Q: The target is a chromosome partitioning protein from Betaproteobacteria.

Target sequence: MTAKIIAIGNQKGGVGKSTVTMQLAGALCRRGFKVLVVDADEQATATRWSAMSEETPFPANVVGLAASGSKLHRELQKFVNQYDIILVDCPPSVSAPTPQSAFLVSDLVLIPTRPSLADIWAVQETLKLIERAKAVNEGIQAAILLNAKQPNTQLGRDAVEILEGFDAVLLKATLHLRQAYPQSVVLGGTVHDVPGGKPAQAEVEELTTEVLSLLGVK

Starting minibinder: MSREEYRALIRKIKEYMEEHPEYFTADDRQLVADIERAIDAGEDPEDLLIKLFKLFVARRRAQ

All structures and changes in binding here are predicted, not measured.

Are K12R and F53Y likely to make the binder stickier toward the target?

A: Yes, likely stickier, and this becomes the working design. In the binder's first helix, K12 only grazes the target, whereas R12 forms a salt bridge with target E125. In the third helix, Y53 keeps phenylalanine's packing against target L117, I120, W121 and I162, and adds a hydrogen bond to the L117 backbone. Either mutation could supply the gain.

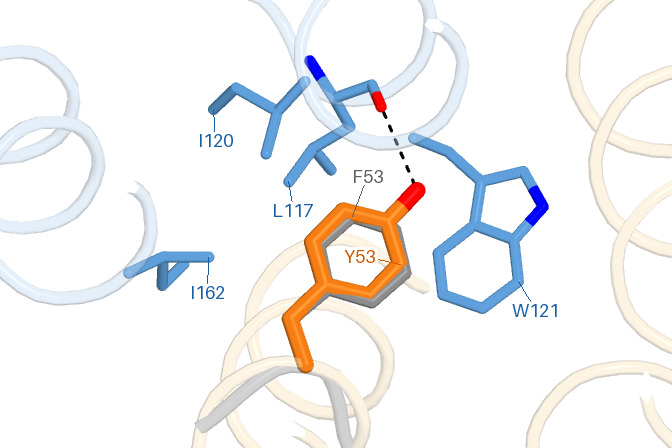
F53Y beside target L117, I120, W121 and I162, with the old side chain gray, the new one orange and target residues blue. Each close-up shows one of several predicted models, with close polar atoms joined by dashes; the description keeps to bonds found in a majority of the models.

Q: Would swapping the working design for the Y53N, F56L variant improve our hit?

A: No, a large predicted setback, with no reliable pose. Binder Y53 covers a hydrophobic patch, and F56 lies against target W121, Q124 and F166. Two smaller side chains probably cannot replace those rings.

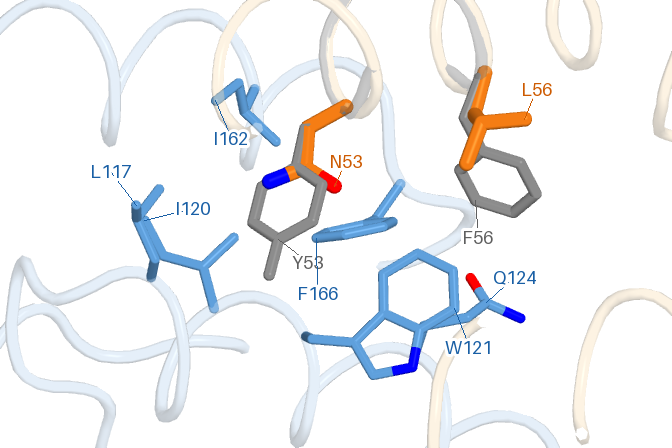
Y53N and F56L overlaid on the earlier pose, near target L117, W121, I162 and F166.

Q: Would Y53F with R60K compromise the binder's hold?

A: Unlikely; the hold probably stays the same. Binder F53 loses the hydrogen bond but keeps the packing, while K60, in the third helix, just brushes target Q124. The ring seems to matter more than its hydroxyl, though K60 could mask a loss.

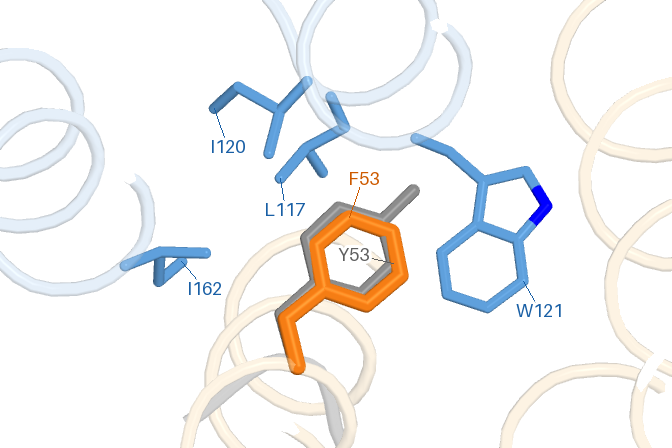
Y53F among target L117, I120, W121 and I162.

Q: Are Y16D and R60Q likely to make it stickier?

A: No, likely unchanged. In the binder's first helix, Y16 packs against target W121 and Q124 and hydrogen-bonds to Q124. Aspartate hydrogen-bonds to both, perhaps offsetting the lost ring and the like charge of nearby target E125. Binder position 60 has no lasting contact either way.

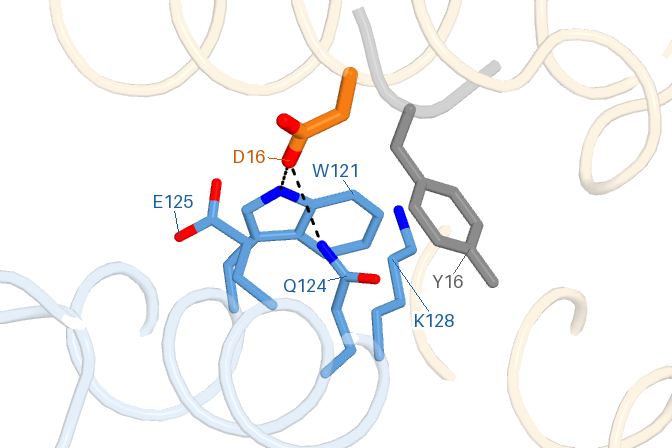
Y16D near target W121, Q124, E125 and K128.

Q: Would switching to M1Q and R60Q be an improvement?

A: No, a predicted setback. The binder's terminal M1 rests on target A118, and glutamine gives up that nonpolar contact. Binder F56 also loses target F166. Q60 again makes no stable contact, so M1Q is the likelier cause.

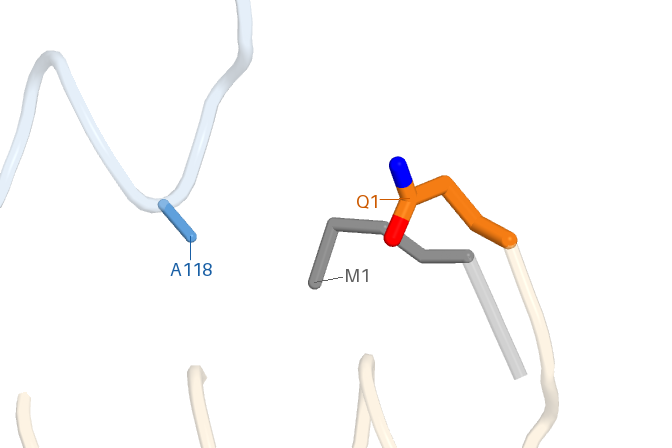
M1Q beside target A118.

Q: Would M1N and R12N compromise the hold?

A: Yes, likely severely. The binder loses its contact with target A118, and the short, neutral N12 cannot form a salt bridge with target E125. Both losses may contribute.

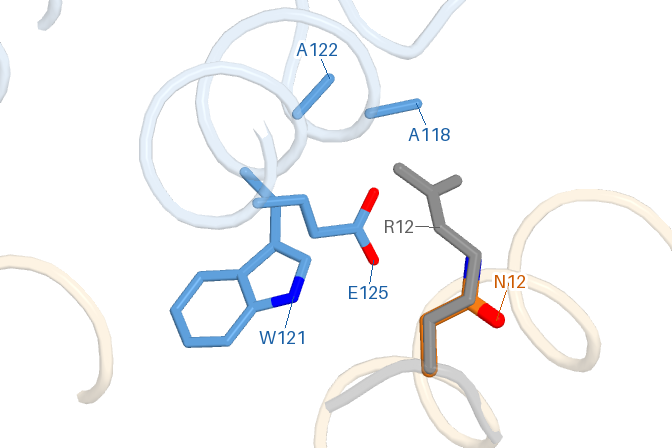
R12N near target A118, W121, A122 and E125.

Q: Are D28S and R60K likely to make the binder stickier?

A: Yes, likely stickier, and both join the working design. The contacts do not explain why. Position 28, in the binder's second helix, makes no lasting target contact before or after, and K60 merely skims target Q124 and D167.

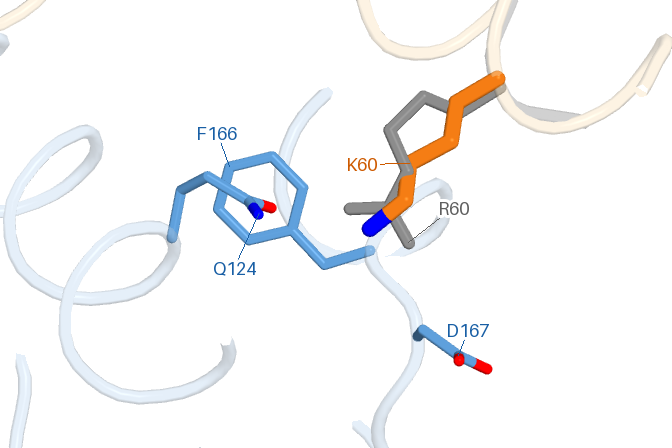
R60K near target Q124, F166 and D167.

Q: Would the R12N, I50A variant improve our hit?

A: No, a large predicted setback. The salt bridge to target E125 disappears again. In the binder's third helix, A50 touches target L117 instead of D158, while binder E46 and L49 lose L117. Both R12N variants fare badly, which suggests the arginine matters, though each carries another mutation.

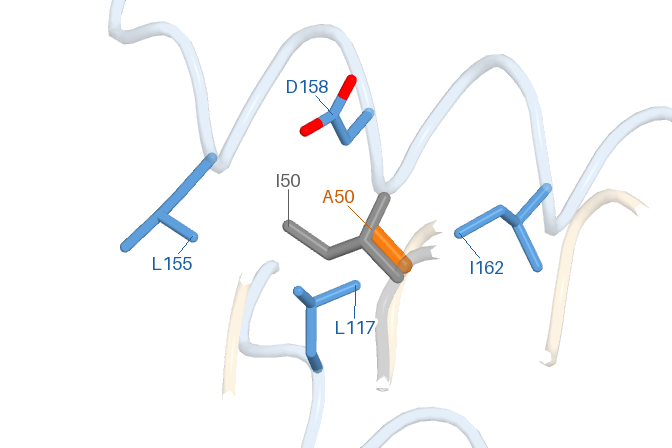
I50A near target L117, L155, D158 and I162.

Q: Would D27E and R59D compromise the hold?

A: Unlikely; it probably stays the same. These positions, in the binder's second and third helices, have no steady contact with the target, which may be why even a charge reversal is tolerated.

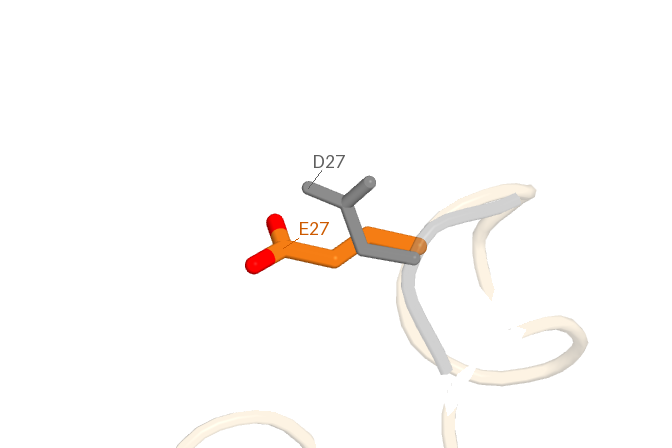
D27E, with no target residue close enough to be drawn.

Q: Are R12K and F24L likely to make it stickier?

A: No, likely much less sticky. Binder K12 still pairs with target E125, so a lost salt bridge is not the explanation. Binder loop residue F24 grazes target W121 and leucine does not, while binder Y16, K54 and F56 each lose a packing contact. F24 may support the interface indirectly, or arginine may fit better than lysine.

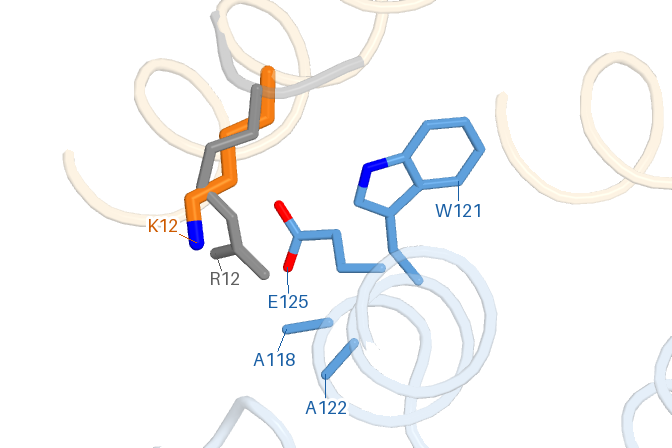
R12K near target A118, W121, A122 and E125.

Q: Would adopting I50Q and Y53R improve our hit?

A: No, a major predicted setback, and no dependable pose emerges. Binder I50 packs against target D158, and Y53 against the hydrophobic patch. Making both more polar, with a charge facing that patch, is probably costly.

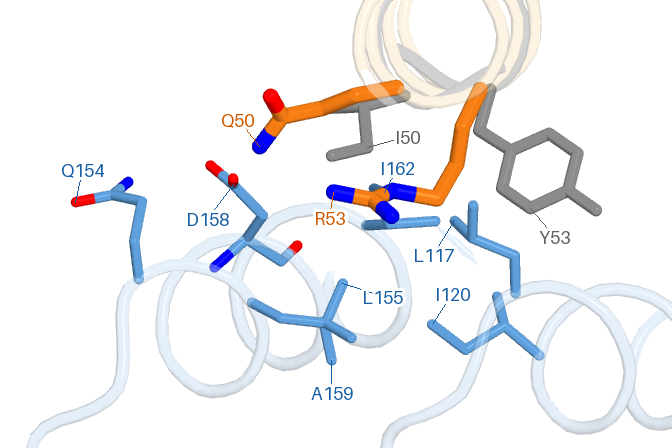
I50Q and Y53R overlaid on the earlier pose, near target L117, I120, D158 and I162.

Q: Would Y53I and K54D compromise the hold?

A: Yes, probably badly. Binder I53 reaches only target I162, so hydrophobicity without the ring's reach seems insufficient. Next to it, K54 forms salt bridges with target D158 and E161. Aspartate loses both and brings negative charge toward an acidic surface.

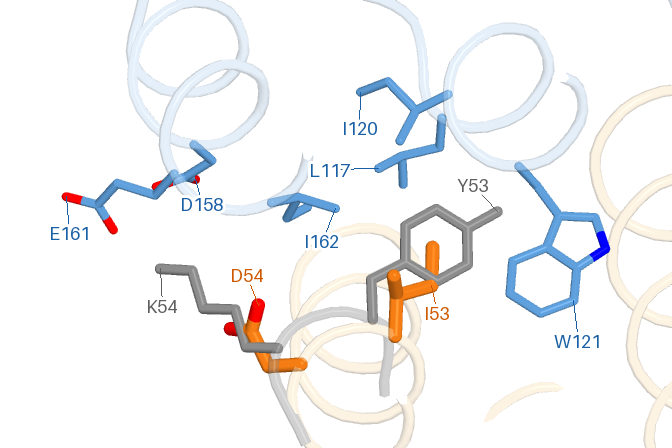
Y53I and K54D near target L117, W121, D158, E161 and I162.

Q: Are Y16K and Y53F likely to make the binder stickier?

A: No, likely less sticky. Binder K16 still packs against target W121 and Q124, but loses the hydrogen bond to Q124 and sits near the like charge of target K128. F53 also gives up its hydrogen bond. Since Y53F is tolerated alongside R60K, the lysine at 16 is the stronger suspect.

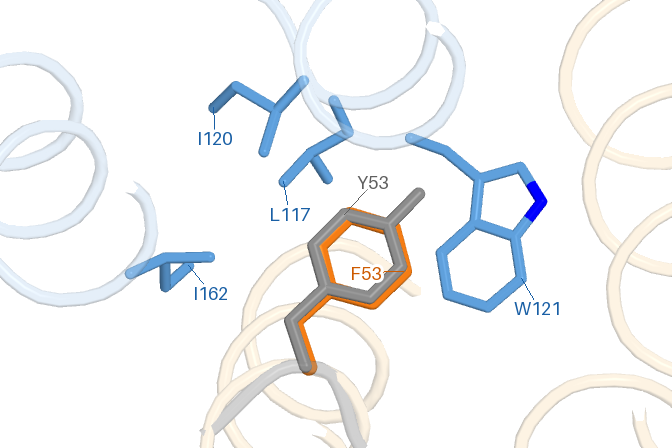
Y53F beside target L117, I120, W121 and I162.

Q: Would the I50N, Y53M variant be an improvement?

A: No, a large predicted setback. Binder N50 gains a hydrogen bond to target D158, but M53 loses both target I120 and the bond to the L117 backbone. A flexible chain may fill this site less well than a flat ring.

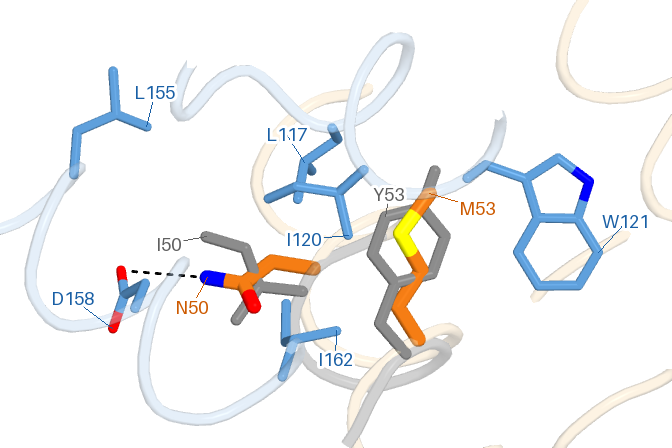
I50N and Y53M near target L117, I120, W121, D158 and I162.

Q: Would Y53E and F56Q compromise the hold?

A: Yes, likely severely, with no trustworthy pose. Both binder rings that meet target W121 from the third helix become polar side chains, and burying glutamate against the hydrophobic patch is probably unfavorable.

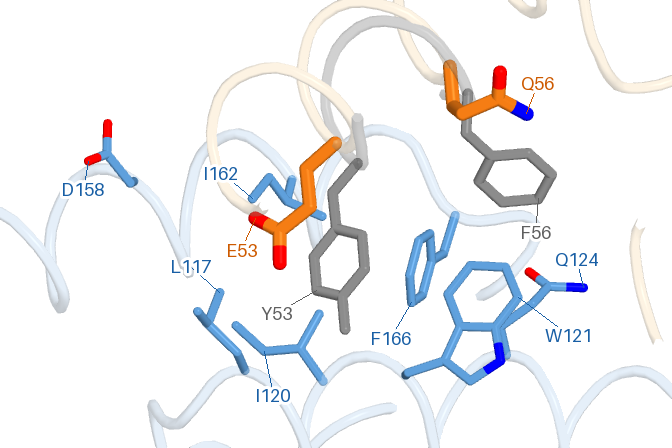
Y53E and F56Q overlaid on the earlier pose, near target L117, W121, I162 and F166.

Q: Are E19R and K54Y likely to make it stickier?

A: No, likely far less sticky, and the pose is uncertain. E19, in the binder's first helix, pairs with target K128, which arginine would be expected to repel. Tyrosine at 54 cannot replace the salt bridges to target D158 and E161.

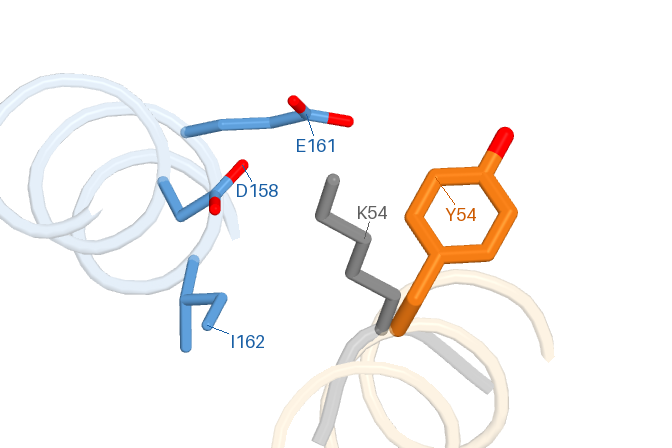
K54Y overlaid on the earlier pose, near target D158, E161 and I162.

Q: Would switching to I50L and K54S improve our hit?

A: No, a predicted setback. Binder L50 packs more widely, against target L117, D158 and I162, but S54 loses both salt bridges, and binder E46 and L49 lose L117. The extra packing apparently does not make up the difference.

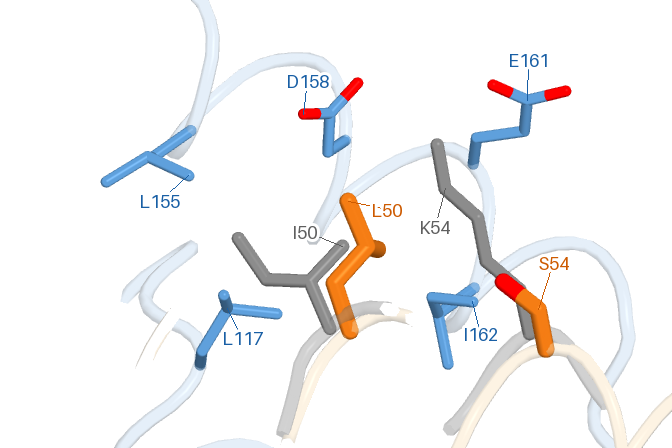
I50L and K54S near target L117, D158, E161 and I162.

Q: Would I13F and K60R compromise the hold?

A: Yes, likely compromising it. In the binder's first helix, F13 packs against target W121 just as isoleucine does, and R60 only grazes target D167. The contacts offer no clear reason, though the larger ring might crowd its neighbors.

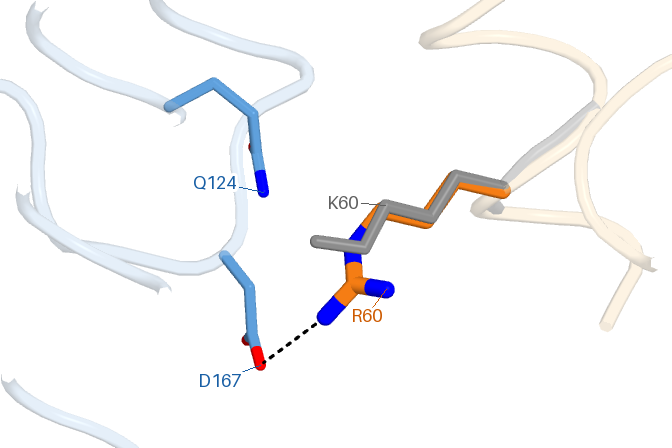
K60R near target Q124 and D167.

Q: Which design comes out best overall?

A: The one carrying K12R, D28S, F53Y and R60K. It is predicted to bind far better than the start, and its modelled interface is confident.

Final sequence: MSREEYRALIRRIKEYMEEHPEYFTADSRQLVADIERAIDAGEDPEDLLIKLYKLFVARKRAQ

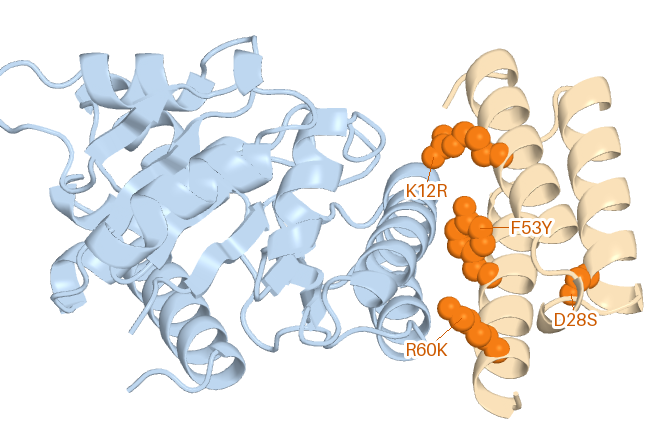
The final complex, with the target pale blue, the binder pale orange and side chains that differ from the start as orange spheres.

Q: What does this target want from a binder?

A: The predictions favor covering the hydrophobic patch of target L117, I120, W121 and I162 with an aromatic ring at binder position 53, tyrosine or possibly phenylalanine. Binder L9, I13, L49 and F56 add nonpolar packing around it, and I50 lies against target D158. Binder Y16 packs and hydrogen-bonds at target Q124, although aspartate appears tolerated there.

Around this core, the predictions favor complementary charges: binder R12 for target E125, E19 for target K128, and K54 for target D158 and E161. Binder R61 adds a hydrogen bond to the target's E164 backbone.

They disfavor nonaromatic residues at binder position 53, smaller or polar ones at 56, losing the positive charge at 12 or 54, and placing positive charge near target K128. Because the mutations come in pairs, these preferences are inferred from patterns across steps, with no single change tested alone.